# Fitting a nanobody to a mixed surface on a mavirus FNIP repeat protein

The chemical problem at this site was to cover exposed hydrophobic side chains while satisfying the charges around them. The target, an FNIP repeat-containing protein from Cafeteriavirus-dependent mavirus, offered strands bearing aliphatic and aromatic groups, bordered by loops rich in acidic and basic residues. All structures and binding outcomes here came from prediction, not measurement.

Target sequence: MTFNVHCFNRFSNDLNITIKFNKIYNVEFPNNTTNIIFGDEFNQPLNKVKWPESLKCVVFGKRFNQTLEKVILPDSVITIIFLGCYNQSLDYVKWPKLLKELFFDDKRFNQPLNFLPESLNLLQFHFRNNNKSKILRESQNIPRYTKVKWGY

Starting nanobody: QVQLQESGGGLVQAGGSLRLSCAASGNILRLIRMGWYRQAPGKEREFVASINLSGNTDYADSVKGRFTISRDNAKNTVYLQMNSLKPEDTAVYYCAVRGLTRYDDGPPNSYWGQGTQVTVSS

The two are predicted to dock like this:
Amino acid sequence: MTFNVHCFNRFSNDLNITIKFNKIYNVEFPNNTTNIIFGDEFNQPLNKVKWPESLKCVVFGKRFNQTLEKVILPDSVITIIFLGCYNQSLDYVKWPKLLKELFFDDKRFNQPLNFLPESLNLLQFHFRNNNKSKILRESQNIPRYTKVKWGY
Amino acid sequence: QVQLQESGGGLVQAGGSLRLSCAASGNILRLIRMGWYRQAPGKEREFVASINLSGNTDYADSVKGRFTISRDNAKNTVYLQMNSLKPEDTAVYYCAVRGLTRYDDGPPNSYWGQGTQVTVSS
């Protein structure tokens, strides 16, 4: 189902765009797009996407597992959410400069996080993540004031 | 602010079935992962099942194969189908949500519903 969802917070004008299919060819986002949700079948490289300048939140769905090393998200982005199997190395990702929240919502996620931006307020994992000890051991440079949460 | 309303609890004989529902209101980014916990008298609240926006599920070992969680994102509603119920499944069942603090403009007092009683008689 193709799905253009306008989800408004009670007190904000968010514009949500959902990419339903595993295709990104010739997609133009409206300039005022604030949230992009990549749906459950999407798993295409994103290195050539032209991102909307108002973008605040990106949600990656069930199957997305492409490297982000060549992806340049706009610095307006403050929230990135991975809902599924994403488990590519994050060592060379160019994080948005103002990123506030990063969420890995799959218990199998196990990548170290050594190059997170200092802006990051919240790093959140699935509450039943199987790899807590590995992630904490191998992620030696999480910014000092980043809150790390394993659940609710 | 998120509000949760559970329904579908009740009394059932061992071996029977019940279906719980939890209707949620609020911003979709506060509703990333929804789930069920339960608490029997004198025991600690325990995880039962959860599901995220993409349908990624997780179950406690004690309920695998008997319980199925599902989600209708258009209605912001999560369901727990409970089959092959046992007396040890007797508890108050709580709906819970997890979201990101950026979209949590008020107190997080809506993380849990009020609970619905499930009683399984032998």

Numbering runs sequentially along each chain, without an antibody numbering scheme. In the starting model, binder I32 lay against target I81 and F103, CDR2 was hydrogen-bonded around target L83, and binder R33 and D58 formed salt bridges. Every replacement was made in the binder, on the current lead, which was initially this design.

## 1. N27→I, S54→A, G99→E, Y103→S

This mutant was predicted to bind worse than the start. In CDR2, alanine still touched target K62 and L83 but lacked the serine's hydrogen bonds to target D40 and the K62 backbone. The other replacements made no stable contact, and the pose moved. Losing the hydroxyl was a plausible cost, though it was not tested alone.

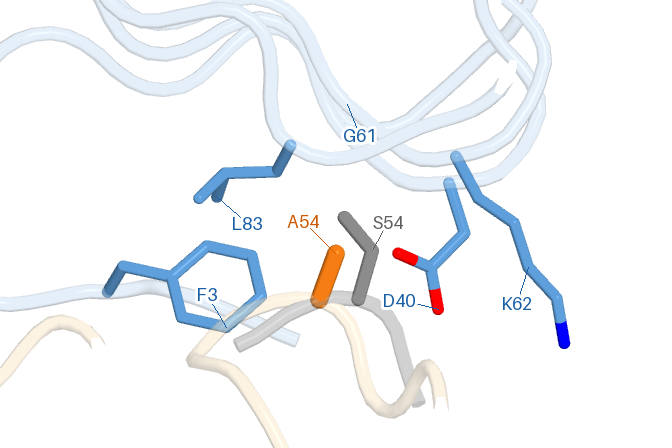
S54→A beside target D40, K62 and L83, with the old side chain gray, the new one orange and target residues blue. These views use one predicted model apiece and draw its polar contacts as dashes; the discussion ignores those that don't recur across predictions.

## 2. L29→I, I32→V, L53→H, S54→T

The predicted effect was strongly negative, and the nanobody could not be placed reliably. In CDR1, L29 had covered target C57 and I32 had covered target I81 and F103, while CDR2's L53 and S54 had met target L83. Reshaping them together may have spoiled the fit.

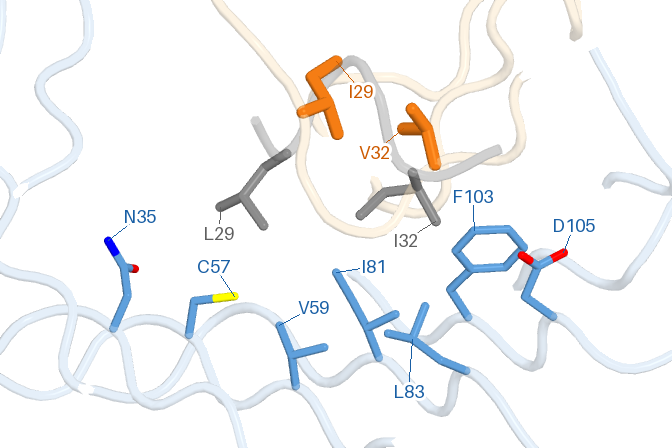
L29→I and I32→V near target C57, I81 and F103, with the mutant laid onto the earlier pose.

## 3. R33→H, R98→L, G99→P, L100→P

The mutant underperformed in silico. Histidine kept a hydrogen bond to target D105 but gave up the arginine's salt bridge. In CDR3, L98 and P99 rested on target Y152, while P100 lost the leucine's contact with target I81. The pose shifted, and no single replacement could be blamed.

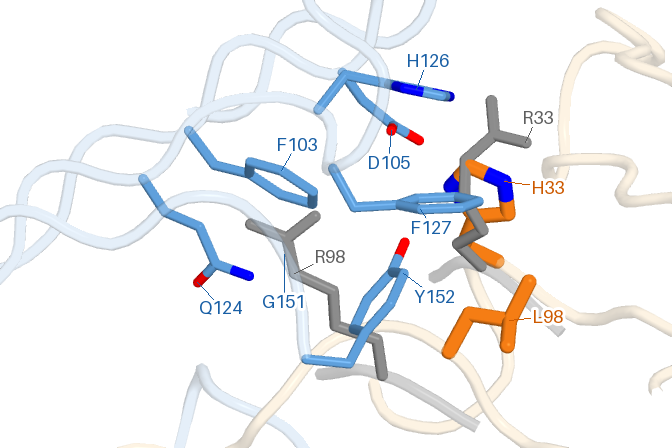
R33→H and R98→L among target D105, Q124 and Y152.

## 4. R33→P, D105→P

This pair ranked far worse, with no dependable binding mode. Binder R33 had paired with target D105, whereas the binder's own D105, in CDR3, had no lasting contact. Proline removed the salt-bridging group and may also have distorted either loop.

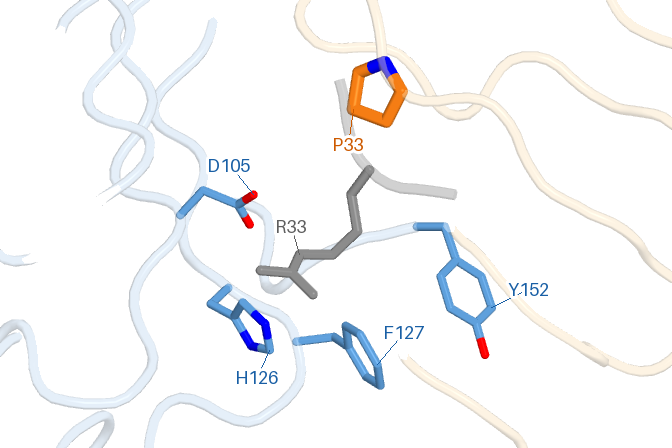
R33→P near target D105, H126 and F127.

## 5. N52→H, S54→R

Predicted binding was much worse, and the model settled on no clear pose. Binder N52 had hydrogen-bonded to target D105 and the L83 backbone, and S54 to target D40 and the K62 backbone. Larger side chains probably could not reproduce these short-range bonds.

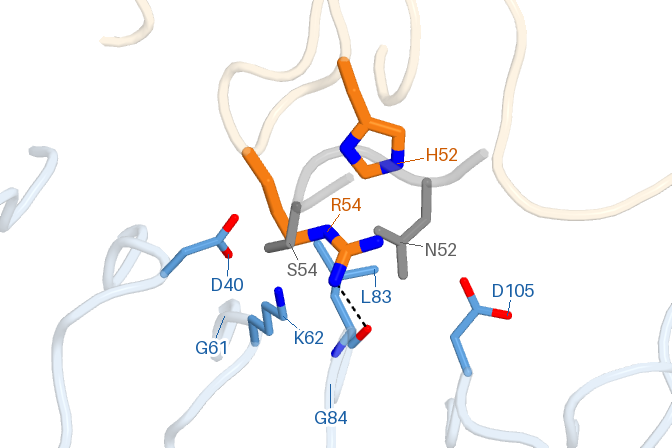
N52→H and S54→R near target D40, K62, L83 and D105.

## 6. I32→L, P107→R

The mutant ranked better and became the current lead. The contacts did not explain why: L32 only grazed target I81 and Y152, where isoleucine had sat against I81 and F103, and CDR3 position 107 had no stable partner before or after. Elsewhere, binder S54 gained contact with target G61, and binder D58 with target K107.

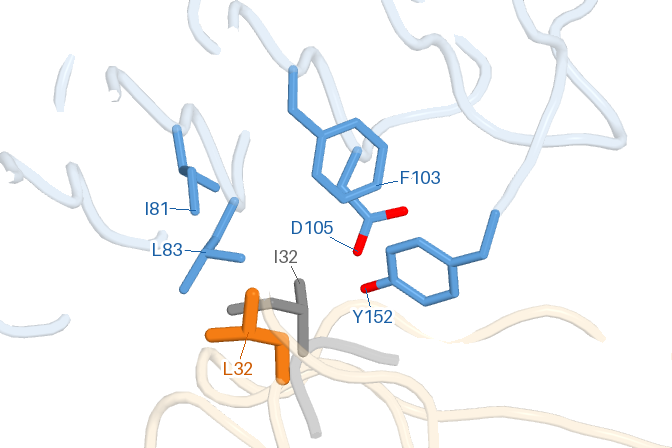
I32→L beside target I81, F103 and Y152.

## 7. R98→L

Predicted binding was essentially unchanged, so the lead stayed. Leucine lay against target Y152 as arginine had, suggesting that this contact depended on the hydrocarbon portion of the side chain more than on charge.

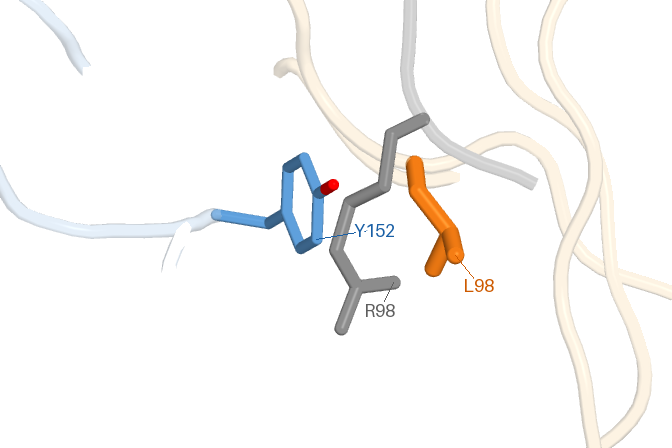
R98→L against target Y152.

## 8. D58→F

This replacement underperformed badly in silico, leaving the pose uncertain. The CDR2 aspartate had formed salt bridges with target K107 and R128 while touching H126. Phenylalanine offered those basic groups bulk without a countercharge, the likely reason for the loss.

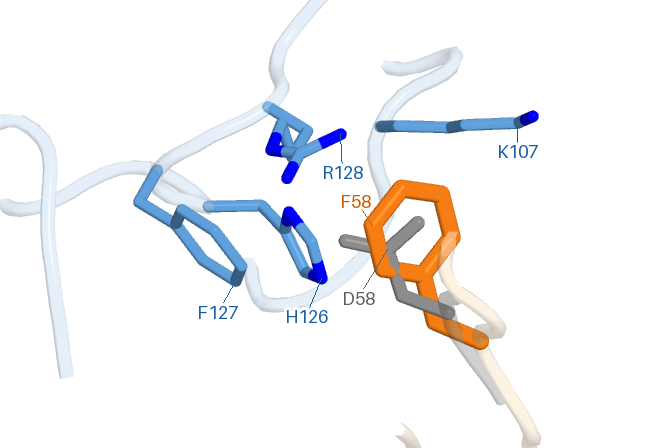
D58→F near target K107, H126 and R128.

## 9. R33→Y, S54→Q, D58→E, Y103→I

The mutant ranked far worse and yielded no trustworthy complex. It removed the arginine paired with target D105, enlarged the serine bonded to target D40, lengthened the acid facing target K107 and R128, and replaced a tyrosine touching target I78. Whether glutamate alone would have served at 58 remained open.

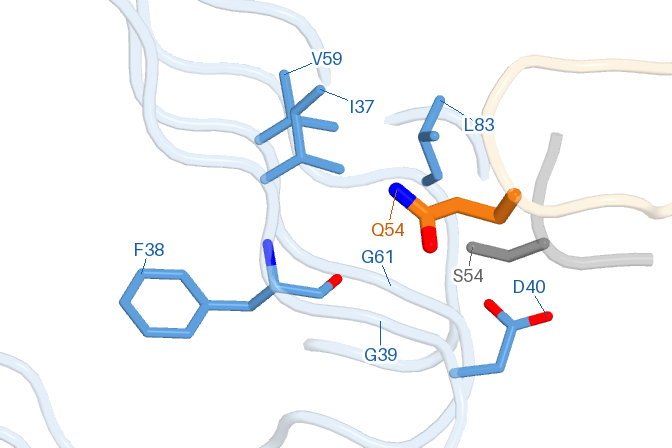
S54→Q near target D40, G61 and L83.

## 10. L32→I, R98→L, Y103→G, D105→G

This combination outperformed the current lead in silico and replaced it. In a shifted pose, the restored I32 again covered target I81 and F103. Binder L98 touched target F127 and Y152 and bonded through its backbone to target Q124. Binder G103 traded the tyrosine's contact with target I78 for a backbone bond to target K147, and G105 brushed target K149. The glycines may have let CDR3 settle differently, but the gain belonged to the set; R98→L alone had been neutral.

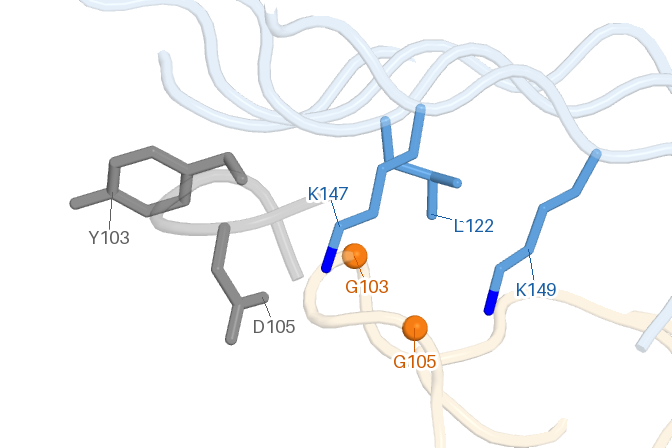
Y103→G and D105→G near target L122, K147 and K149, with the old binder laid onto the new pose.

## 11. R30→I, L100→I, T101→L, G103→Y

The predicted effect was negative. CDR1 lost the salt bridge from R30 to target E101, and CDR3 rearranged. Binder L101 took over the patch of target I81, E101 and F103 from residue 100, which moved to target Y152. The hydrogen bonds from binder T101 to target Q124 and from binder G103 to target K147 disappeared.

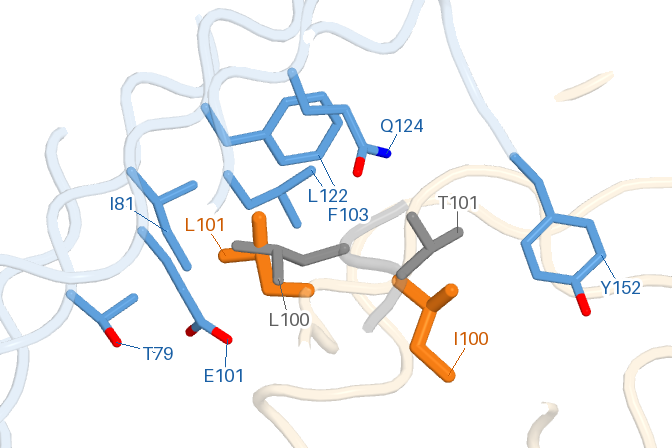
L100→I and T101→L among target I81, F103, Q124 and Y152.

## 12. T101→L

On its own, this replacement was predicted to bind worse. Threonine had bonded to target Q124 through both backbone and side chain and had touched Y152; leucine merely skimmed target L122 and Q124. Binder L98 also lost its bond to Q124, suggesting that the small polar residue helped hold the loop in place.

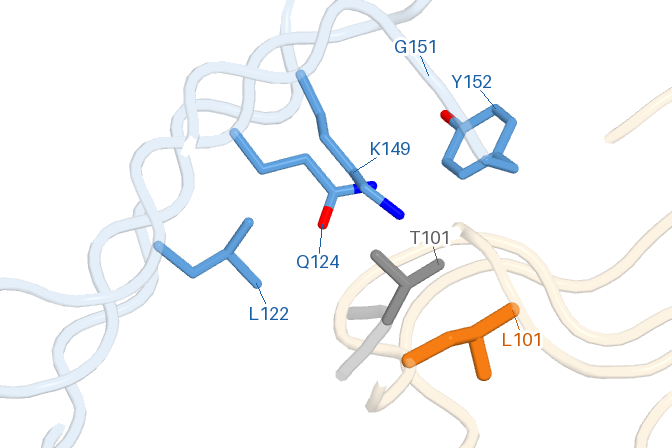
T101→L beside target L122, Q124 and Y152.

## 13. L100→K, T101→Y

The mutant ranked far worse. Lysine left the largely hydrophobic patch of target I81, F103 and L122 that leucine had covered, consistent with the cost of burying a charge. Tyrosine touched target Q124 without the threonine's hydrogen bonds, and the pose changed.

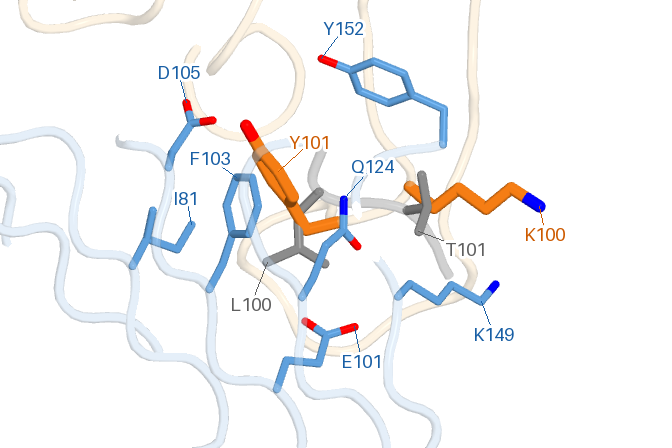
L100→K and T101→Y near target I81, F103 and Q124.

## 14. P108→L

The predicted effect was large and negative, although this CDR3 proline had made no persistent target contact. Leucine hardly reached target K149, the nanobody shifted, and the backbone bonds from binder L98 and T101 to target Q124 were lost. Proline had probably helped by constraining the loop.

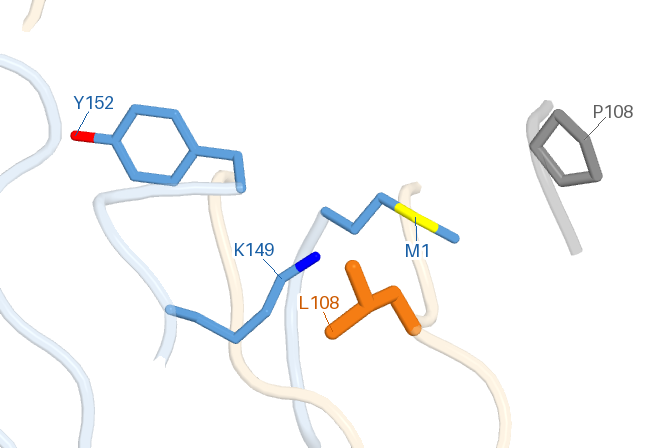
P108→L near target K149 and Y152, with the old binder laid onto the new pose.

## 15. R30→F, G99→L

This pair underperformed in silico. Phenylalanine found no partner in place of the salt bridge to target E101. Binder L99 pressed on target F103, which glycine had only grazed, but binder I32 lost that same ring as the pose moved. The new contact may simply have displaced an existing one.

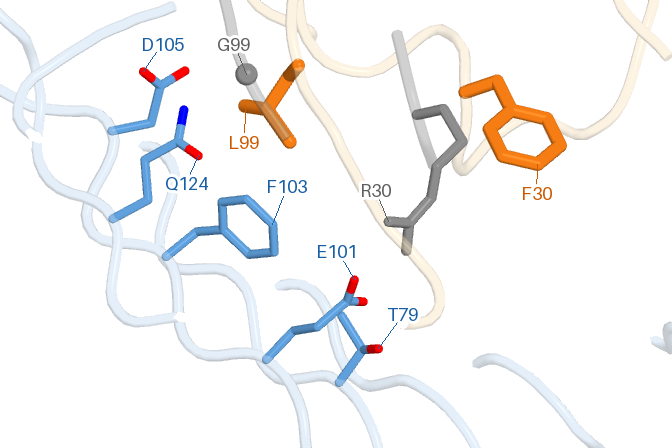
R30→F and G99→L near target E101, F103 and Q124.

## 16. L98→I, G99→P

The mutant was predicted to bind much worse. Isoleucine kept only a faint contact with target Y152, losing F127 and the backbone bond to Q124, and proline engaged nothing. A β-branched residue followed by proline restricts the backbone, which may explain the altered pose.

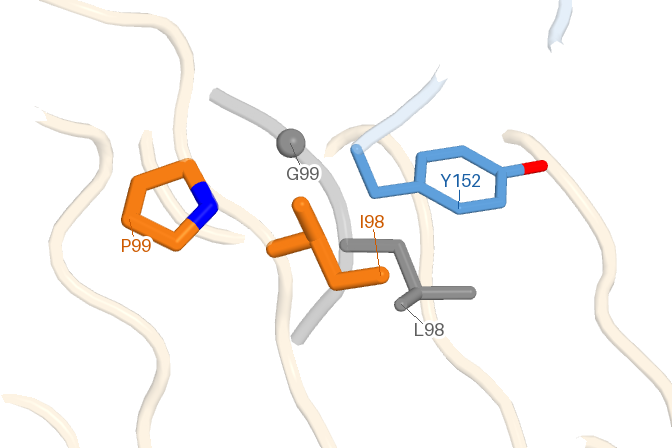
L98→I and G99→P near target Y152, with the old binder laid onto the new pose.

## 17. L100→I

This mutant ranked better and became the current lead. Isoleucine retained target I81, E101 and F103 and exchanged L122 for T79. Binder L98 gained target F103, and the backbone of binder T101 bonded to target E101, although the R30 salt bridge was lost. The branching apparently suited this patch, a benefit not evident alongside the other replacements of mutant 11.

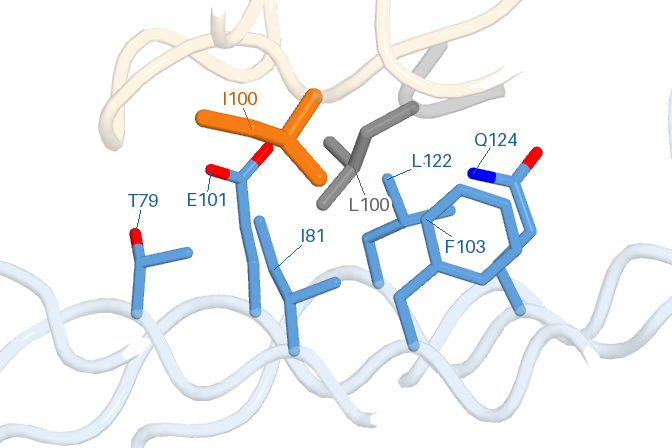
L100→I against target T79, I81, E101 and F103.

## 18. I28→Y, D58→Y

The pair ranked far worse. In CDR1, Y28 scarcely touched target C7, where isoleucine had made no steady contact. Binder Y58 lay against target K107, F127 and R128 but could not form the aspartate's salt bridges, and the pose shifted. This echoed D58→F.

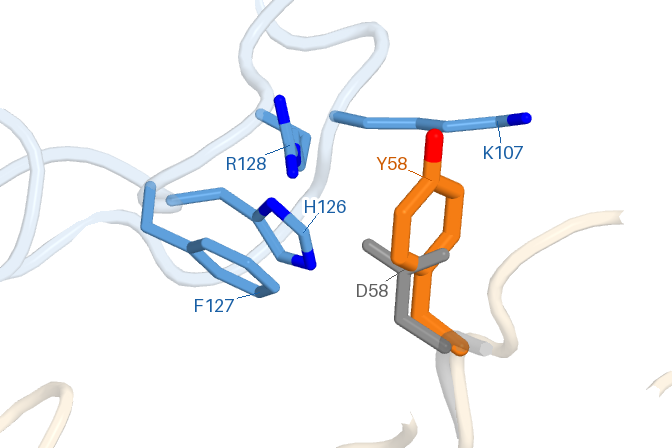
D58→Y beside target K107, F127 and R128.

## The resulting design

Mutant 17 was the best overall, ranking far better than the start with a confidently modelled interface. It carried R98→L, L100→I, Y103→G, D105→G and P107→R, all in CDR3.

Final nanobody: QVQLQESGGGLVQAGGSLRLSCAASGNILRLIRMGWYRQAPGKEREFVASINLSGNTDYADSVKGRFTISRDNAKNTVYLQMNSLKPEDTAVYYCAVLGITRGDGGRPNSYWGQGTQVTVSS

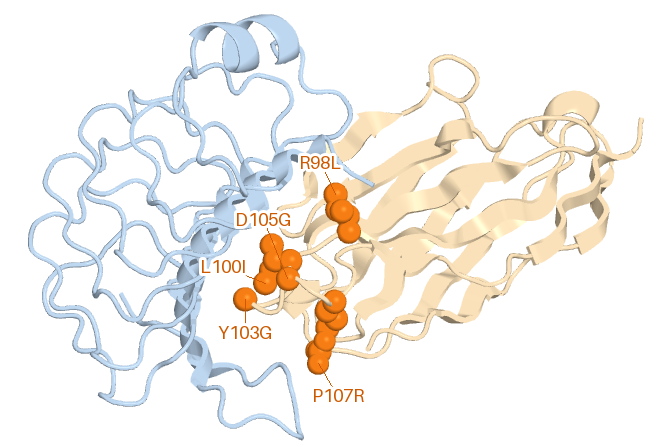
The final complex, with the target pale blue, the binder pale orange and side chains that differ from the start as orange spheres.

## What the predictions favored

The predictions favored aliphatic cover for target I81 and F103, supplied by binder I32, L98 and I100, with isoleucine preferred over leucine at 100. Target Y152 was met by binder Y37, L98 and W112. Around this core, the favored partners were polar: R33 for target D105, D58 for target K107 and R128, the small N52 and S54 for the target L83 backbone and D40, and T101 for target E101 or Q124. Support for 33, 52 and 54 came only from combined replacements.

The clearest things to avoid were an aromatic at binder 58, leucine at 101 and leucine in place of P108. Combined replacements also cautioned against enlarging 52 or 54, placing a charge at 100, or replacing G99.